The target was UPF0102 protein HMPREF9290_1074, from Bacillota.

Target sequence: MTTYKKTVGDFGEDLVEEYLRNKGYDILYRNFRKPFGEIDIIARIDEIVVFVEVKTRKNKYFANPSEAVTISKQQKIIKASQAYLMENDLTDSIIRFDVAEVIRVDWEINYIENAF

Starting antibody Fv, numbered sequentially along each chain: VH: QVQLVESGGGVVRPGRSLRLSCAASGFTFSNYDMNWVRQAPGKGLEWVAYISSDGSDIYYRDSVKGRFTISRDDSKNTLYLQMNSLRTEDTAVYYCARNGVPIANPDLRLHYLYVWGLGTTVTVSS VL: DIVMTQSPLSLSVTPGEPASISCRSSQSLVNSYGLILLDWYLQKPGHSPQLLIYLVSLRGSGVPDRFSGSGSGTEYTLKISRVEAEDVGVYYCMQGLQFPPTFGQGTKLEIK

Computed backbone of the complex, before any changes:
Amino acid sequence: MTTYKKTVGDFGEDLVEEYLRNKGYDILYRNFRKPFGEIDIIARIDEIVVFVEVKTRKNKYFANPSEAVTISKQQKIIKASQAYLMENDLTDSIIRFDVAEVIRVDWEINYIENAF
Amino acid sequence: QVQLVESGGGVVRPGRSLRLSCAASGFTFSNYDMNWVRQAPGKGLEWVAYISSDGSDIYYRDSVKGRFTISRDDSKNTLYLQMNSLRTEDTAVYYCARNGVPIANPDLRLHYLYVWGLGTTVTVSS
Amino acid sequence: DIVMTQSPLSLSVTPGEPASISCRSSQSLVNSYGLILLDWYLQKPGHSPQLLIYLVSLRGSGVPDRFSGSGSGTEYTLKISRVEAEDVGVYYCMQGLQFPPTFGQGTKLEIK
């Protein structure tokens, strides 16, 4: 049996997964990777497949510019989402891109639907 | 099992009208943007018209504007092209085509043509 | 309208050999999200067109990995690493950035 080592980022993603499940989402996949992009959490609610980027922030009062989801990152997430849908026969779906900000000081989630 | 099947083509004289239908199956038609694309004999592909999933955005190529009307009936899973005042240069195989996966943010529309119909032939000749 | 120009317009290839088709646009195809809205379609003899490549480099459903797309700015390339008999047909590039969407003239690929 392999032992898994959890980082601060892994813990944040676990919290976002729990948050989504409590909101009625089904979790389809975690950490989907392609050479051209990656997606932290893939979930579904009703007929909508949701691609979630998880970001960690120190607190809610200061946002470092490097903590934003850049246009380059958004492009990569969009491309990876298309690959996921094709590989999993989910092409009859509506898709949405969300951002979950995990606030490390209190581990609260600021969840942003339709972030891009 | 996703399928698009066109019908309503035929041979008509210039100035007459035809109505093309495109029957959709195997997917939730109301979620998708739809297109008509045509191909004249021995020629390349030419986009004709577009209608968004909710019907709010409609576009035509300049050469058919005012003569052709694209519409959809989501209760019948059917796309239409009403073609009035037909000209010989409208002679072509007409395909309906569905856009790729819809994105909830309308500013992120991707206009690739993922599913194509079988085509229906329109011949306009005197 | 954005003009799409393909070259060559005709290509004759020995089975097993590579093929390359170029497409040039009259302007940039980049949208506000940095995505390049350039697709490739294949129309086999007697058939409807089918999506081959979209967003420059993503393969459509069921498309073999011997097909690859690349490019940026106004120049794009479709490559077939090893041509097979089933690859015969007409290849079209298309831009989806602006209405009207526009196709290249087509490139006919045939087997020597």

All structures and binding outcomes here were computed predictions, not measurements.

The first mutant, heavy p.Tyr114Val, was predicted to bind less strongly than the starting design. In CDR-H3, the tyrosine had rested against target Met86 and Thr91, whereas valine made no steady contact, probably because it was too short to reach them. The starting sequence remained the working design.

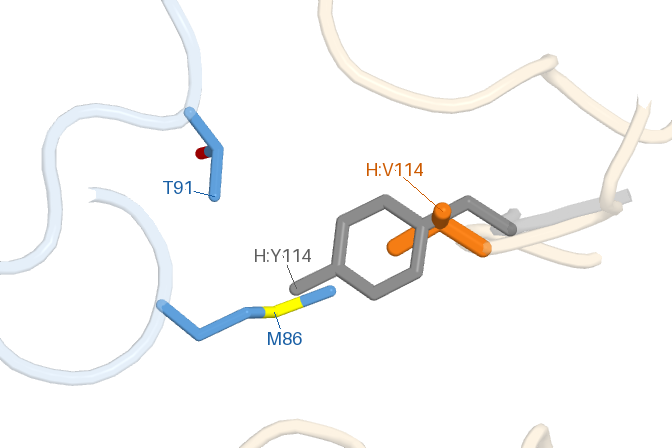
Heavy p.Tyr114Val beside target Met86 and Thr91, with the old side chain gray, the new one orange and target residues blue. Here and below, any dashes link polar atoms that lie close in one sampled model; some don't hold up in repeat predictions, and the text doesn't count them.

With heavy p.Asn105Asp applied, predicted binding fell sharply. The CDR-H3 asparagine had lain against target Phe116, but the mutant could not be placed confidently on the target. Aspartate is similar in shape, so the cost may have come from burying a negative charge beside an aromatic ring. Asparagine stayed.

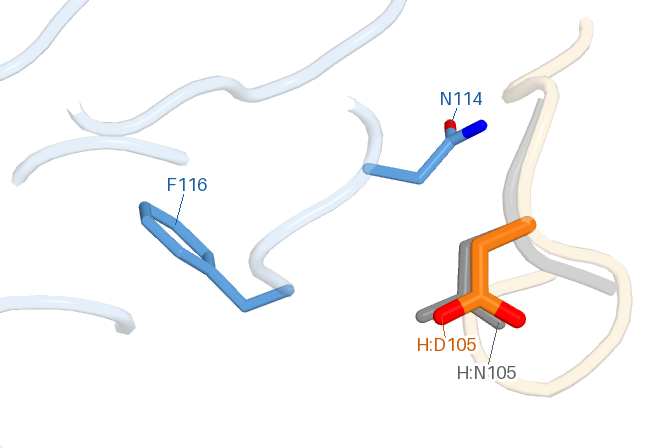
Heavy p.Asn105Asp with target Asn114 and Phe116.

Pairing heavy p.Tyr32Phe with light p.Gly34Leu improved predicted affinity. The CDR-H1 tyrosine had hydrogen-bonded to target Asp92 and the backbone of Thr91. Phenylalanine gave up those bonds but stayed against Asp92, which gained a salt bridge to heavy Arg98. In CDR-L1, leucine settled against target Ile71 and Gln75, which glycine had only grazed. Either the new charge pair or the fuller packing could have helped, and both changes entered the working design.

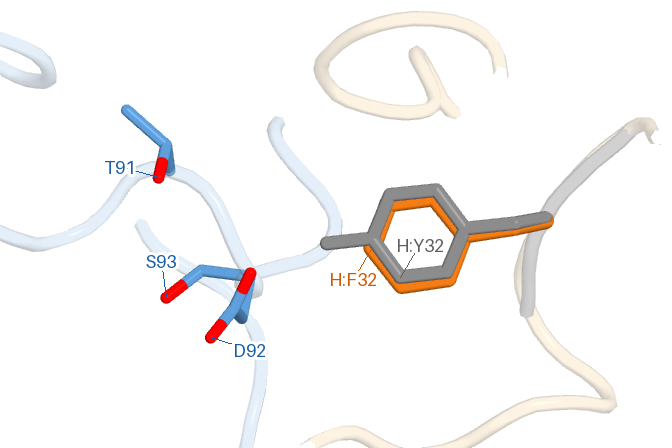
Heavy p.Tyr32Phe with target Thr91, Asp92 and Ser93.

Judged against the working design, heavy p.Asn105Phe diminished predicted binding. Like asparagine, the ring met target Phe116, and heavy Arg98 gained a hydrogen bond to the target's Thr91 backbone. However, heavy Pro102 lost target Ser93 and heavy Leu108 lost target Phe116, suggesting that the extra bulk unsettled CDR-H3. The change was dropped.

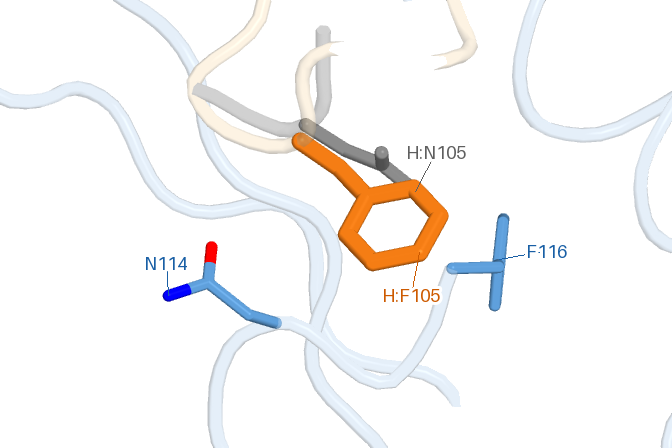
Heavy p.Asn105Phe with target Asn114 and Phe116.

The heavy p.Phe27Tyr mutant was predicted to bind about as strongly as the working design. Phenylalanine in CDR-H1 had leaned on target Asp92, while tyrosine only brushed it, and heavy Leu108 slipped off target Phe116. The added hydroxyl brought no evident benefit, and phenylalanine was retained.

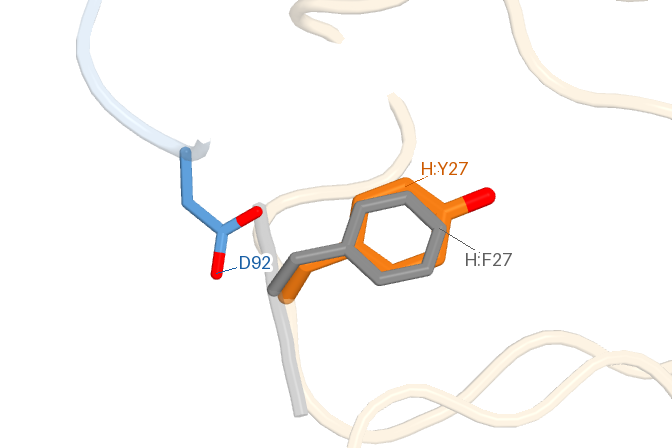
Heavy p.Phe27Tyr with target Asp92.

When heavy p.Tyr114Leu was applied, predicted binding went up. Leucine kept the tyrosine's contacts with target Met86 and Thr91. Heavy Arg98 gained a hydrogen bond to that threonine's backbone, although heavy Leu108 lost target Phe116. Longer than valine and smaller than tyrosine, leucine plausibly reached this patch without crowding it. It was carried forward.

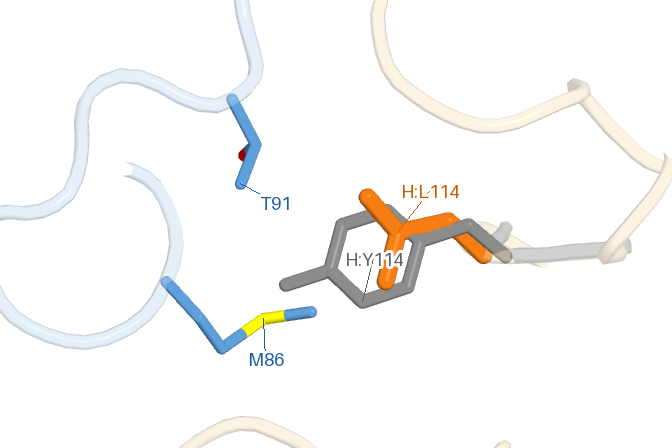
Heavy p.Tyr114Leu with target Met86 and Thr91.

At the same position, heavy p.Leu114Trp weakened predicted affinity. Tryptophan still touched target Met86 and Thr91, but heavy Phe27 lost its contact with target Asp92. The large ring may have displaced its neighbors, consistent with a preference for a medium-sized side chain here. Leucine stayed.

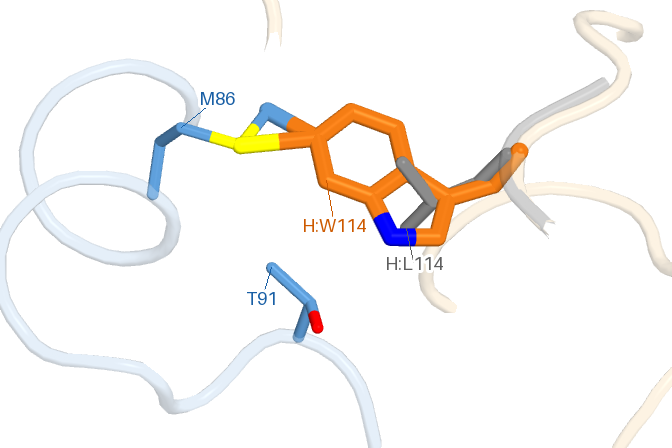
Heavy p.Leu114Trp with target Met86 and Thr91.

Compared with the working design, heavy p.Ala104Val conferred better predicted binding. This CDR-H3 residue kept its backbone hydrogen bond to Ile95, on a target strand, and its contact with target Arg96. Valine also reached target Asn114, and heavy Leu108 regained target Phe116. Valine's branched side chain suits an extended backbone, so it may have steadied the strand pairing while adding surface. The change was kept.

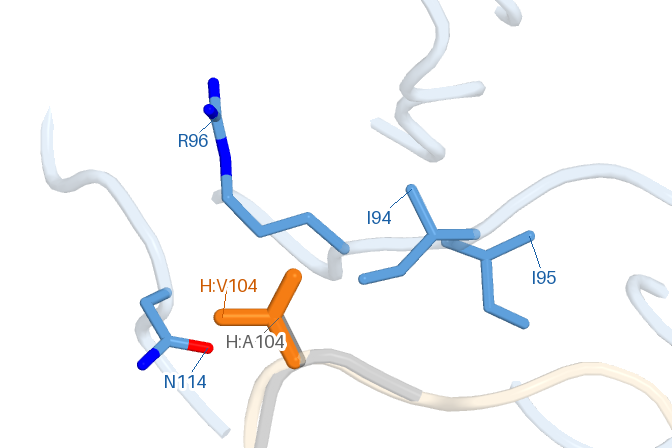
Heavy p.Ala104Val with target Ile94, Ile95, Arg96 and Asn114.

The mutant combining heavy p.Arg98Glu and heavy p.Leu114Asp was predicted to bind far less strongly than the working design. Arginine had bonded to target Asp92 and the Thr91 backbone, and leucine had covered target Met86 and Thr91. The mutant had no reliable modeled position. Its acids may have been repelled by Asp92 or poorly accommodated beside Met86, but their effects could not be separated. Neither was kept.

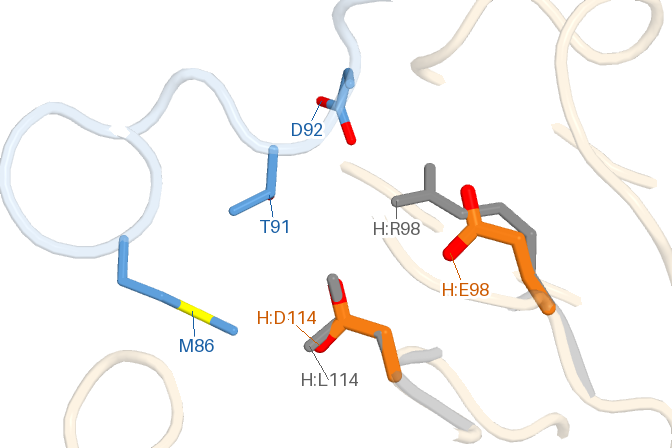
Heavy p.Arg98Glu and p.Leu114Asp, laid onto the earlier design's pose, with target Met86, Thr91 and Asp92.

With light p.Leu35Asn in place, predicted binding went down. The CDR-L1 leucine had nestled against Gln75, Ile78 and Lys79 on the target helix, and asparagine only skimmed them. Light Tyr33 also lost target Ile78. New contacts from CDR-L2 to target Lys79, Gln82 and Met86 did not compensate. This helix face seemed to prefer a nonpolar partner, and leucine remained.

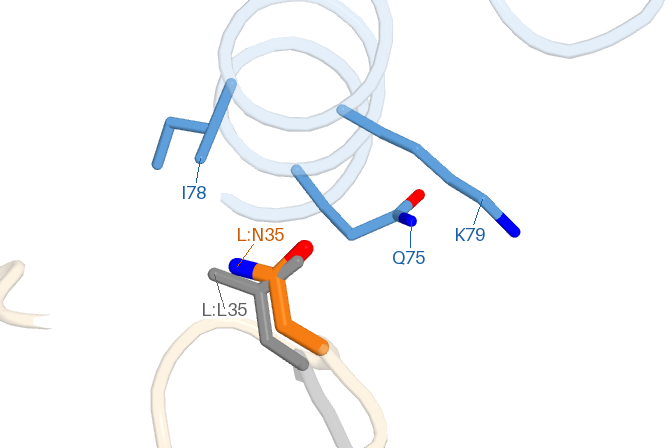
Light p.Leu35Asn with target Gln75, Ile78 and Lys79.

Together, heavy p.Val101Leu and heavy p.Ile103Trp greatly weakened predicted affinity. Leucine kept valine's contacts with target Leu85 and Thr91 but traded Ile95 for Asp92 and Ser93. Tryptophan kept isoleucine's contacts with target Ile95 and Phe97 and added Ile78. Meanwhile, heavy Asn31 lost a hydrogen bond to target Glu47, and heavy Asn105 and Leu108 parted from target Phe116 and Phe97, respectively. The pair probably overfilled the space around CDR-H3, though neither change could be blamed alone. Both were dropped.

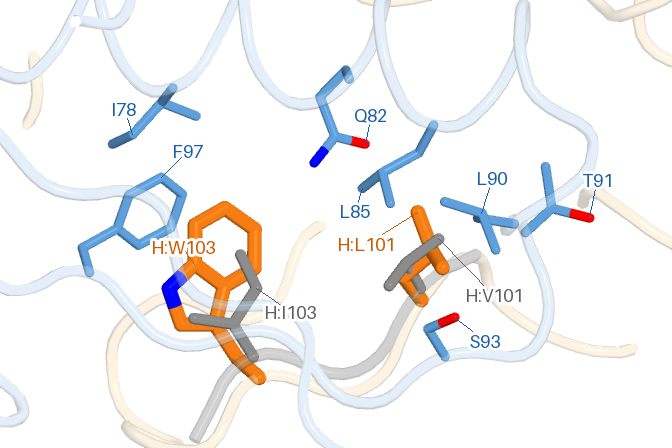
Heavy p.Val101Leu and p.Ile103Trp with target residues including Ile78, Leu85, Thr91, Ser93 and Phe97.

Against the working design, heavy p.Pro102Ala made little difference to predicted binding. Proline had touched target Ser93 and Ile94 and formed a backbone hydrogen bond with Ile95. Alanine kept the Ile94 contact and the Ile95 bond, and now met Ser93 through a backbone hydrogen bond. The light chain gained contacts along the target helix, while heavy Ile103 lost target Phe97. These shifts may have canceled out, and proline stayed.

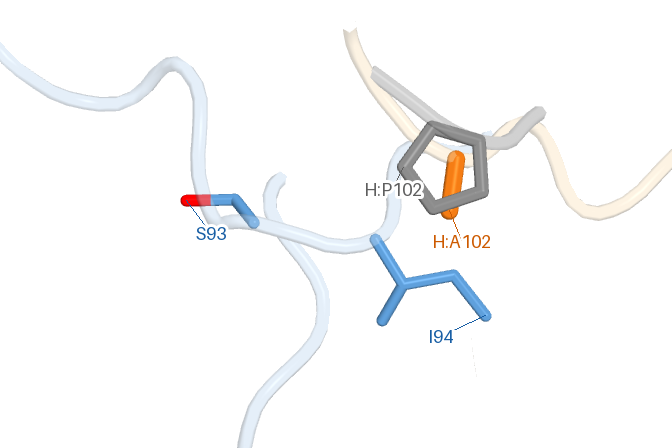
Heavy p.Pro102Ala with target Ser93 and Ile94.

The mutant carrying light p.Ser57Asp and light p.Ser61Lys was predicted to bind more strongly than the working design. These CDR-L2 serines had scarcely reached target Lys79 and Met86, respectively. Aspartate now formed a salt bridge with target Lys79, and lysine formed one with target Asp89. Light Leu55 also gained target Gln82, while heavy Leu114 lost target Met86. Complementary charges likely explained the gain, though each change's share was unknown. Both were carried forward.

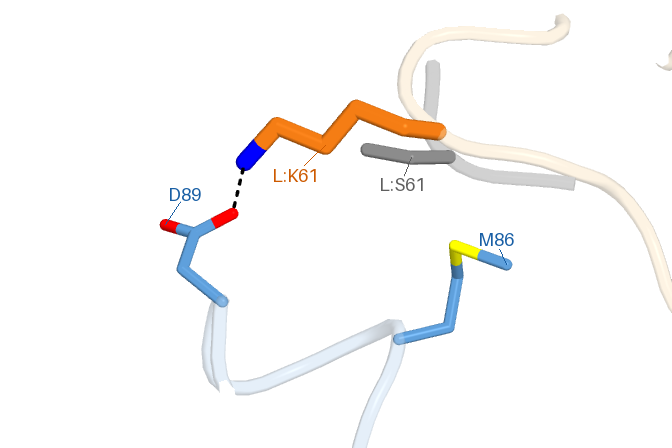
Light p.Ser61Lys with target Met86 and Asp89.

When heavy p.Arg98Asn was applied, predicted binding stayed roughly flat. Asparagine made no lasting target contact, giving up arginine's salt bridge to Asp92 and hydrogen bond to Thr91. Heavy Leu114 also lost target Thr91, while heavy Thr28 gained a backbone hydrogen bond to target Asp92. The contacts did not readily explain why so little changed. Arginine was retained.

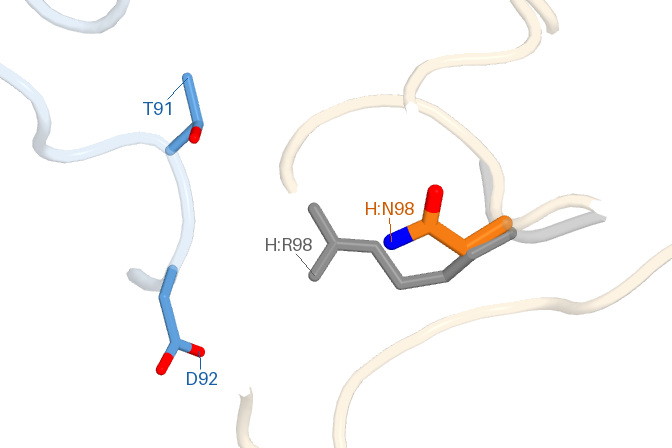
Heavy p.Arg98Asn with target Thr91 and Asp92.

Restoring two starting residues, through heavy p.Val104Ala and heavy p.Leu114Tyr, weakened predicted affinity. Alanine kept the backbone bond to target Ile95 and the contact with Arg96 but lost Ile94, which valine had by then been touching. Tyrosine reached target Met86 as well as Thr91, so wider contact did not guarantee a better result. The outcome agreed with the earlier single changes at these positions, and neither reversal was kept.

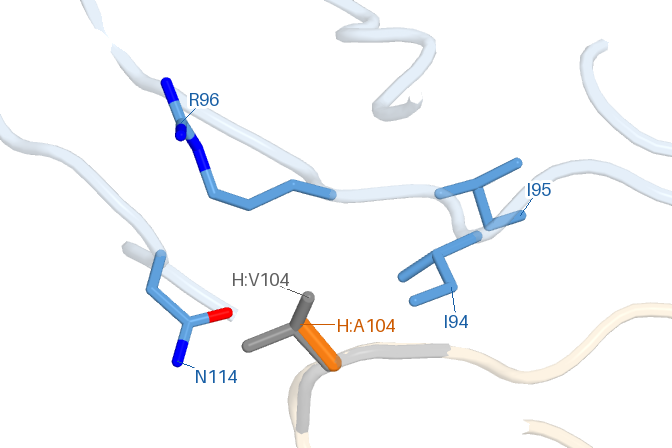
Heavy p.Val104Ala with target Ile94, Ile95, Arg96 and Asn114.

The best design overall carried heavy p.Tyr32Phe, p.Ala104Val and p.Tyr114Leu with light p.Gly34Leu, p.Ser57Asp and p.Ser61Lys. It had a confidently modeled interface and was predicted to bind far better than the start.

Its sequence: VH: QVQLVESGGGVVRPGRSLRLSCAASGFTFSNFDMNWVRQAPGKGLEWVAYISSDGSDIYYRDSVKGRFTISRDDSKNTLYLQMNSLRTEDTAVYYCARNGVPIVNPDLRLHYLLVWGLGTTVTVSS VL: DIVMTQSPLSLSVTPGEPASISCRSSQSLVNSYLLILLDWYLQKPGHSPQLLIYLVDLRGKGVPDRFSGSGSGTEYTLKISRVEAEDVGVYYCMQGLQFPPTFGQGTKLEIK

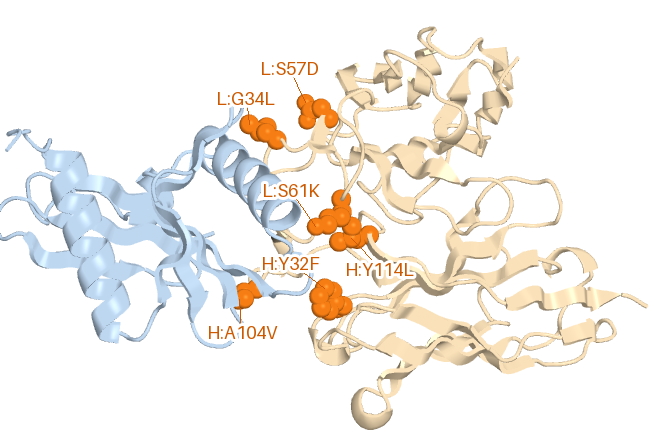
The whole final complex, with the target pale blue, the binder pale orange and side chains that differ from the start shown as orange spheres.

For this target, the predictions favored a CDR-H3 that paired its backbone with target Ile95 and covered the surrounding nonpolar surface with compact side chains: valine at heavy 101 and 104, isoleucine at 103 and leucine at 108. Heavy 114, beside target Thr91, did best with leucine, and heavy 105, against target Phe116, with asparagine. Heavy 102 tolerated alanine, and the salt bridge from heavy 98 appeared dispensable.

Along the target helix, the predictions favored leucine at light 35. They also favored leucine at light 34 together with phenylalanine at heavy 32, and an acid at light 57 together with a base at light 61, facing target Lys79 and Asp89. They argued against valine or large rings at heavy 114, aspartate or phenylalanine at heavy 105, joint enlargement of heavy 101 and 103, paired acids at heavy 98 and 114, and a small polar residue at light 35.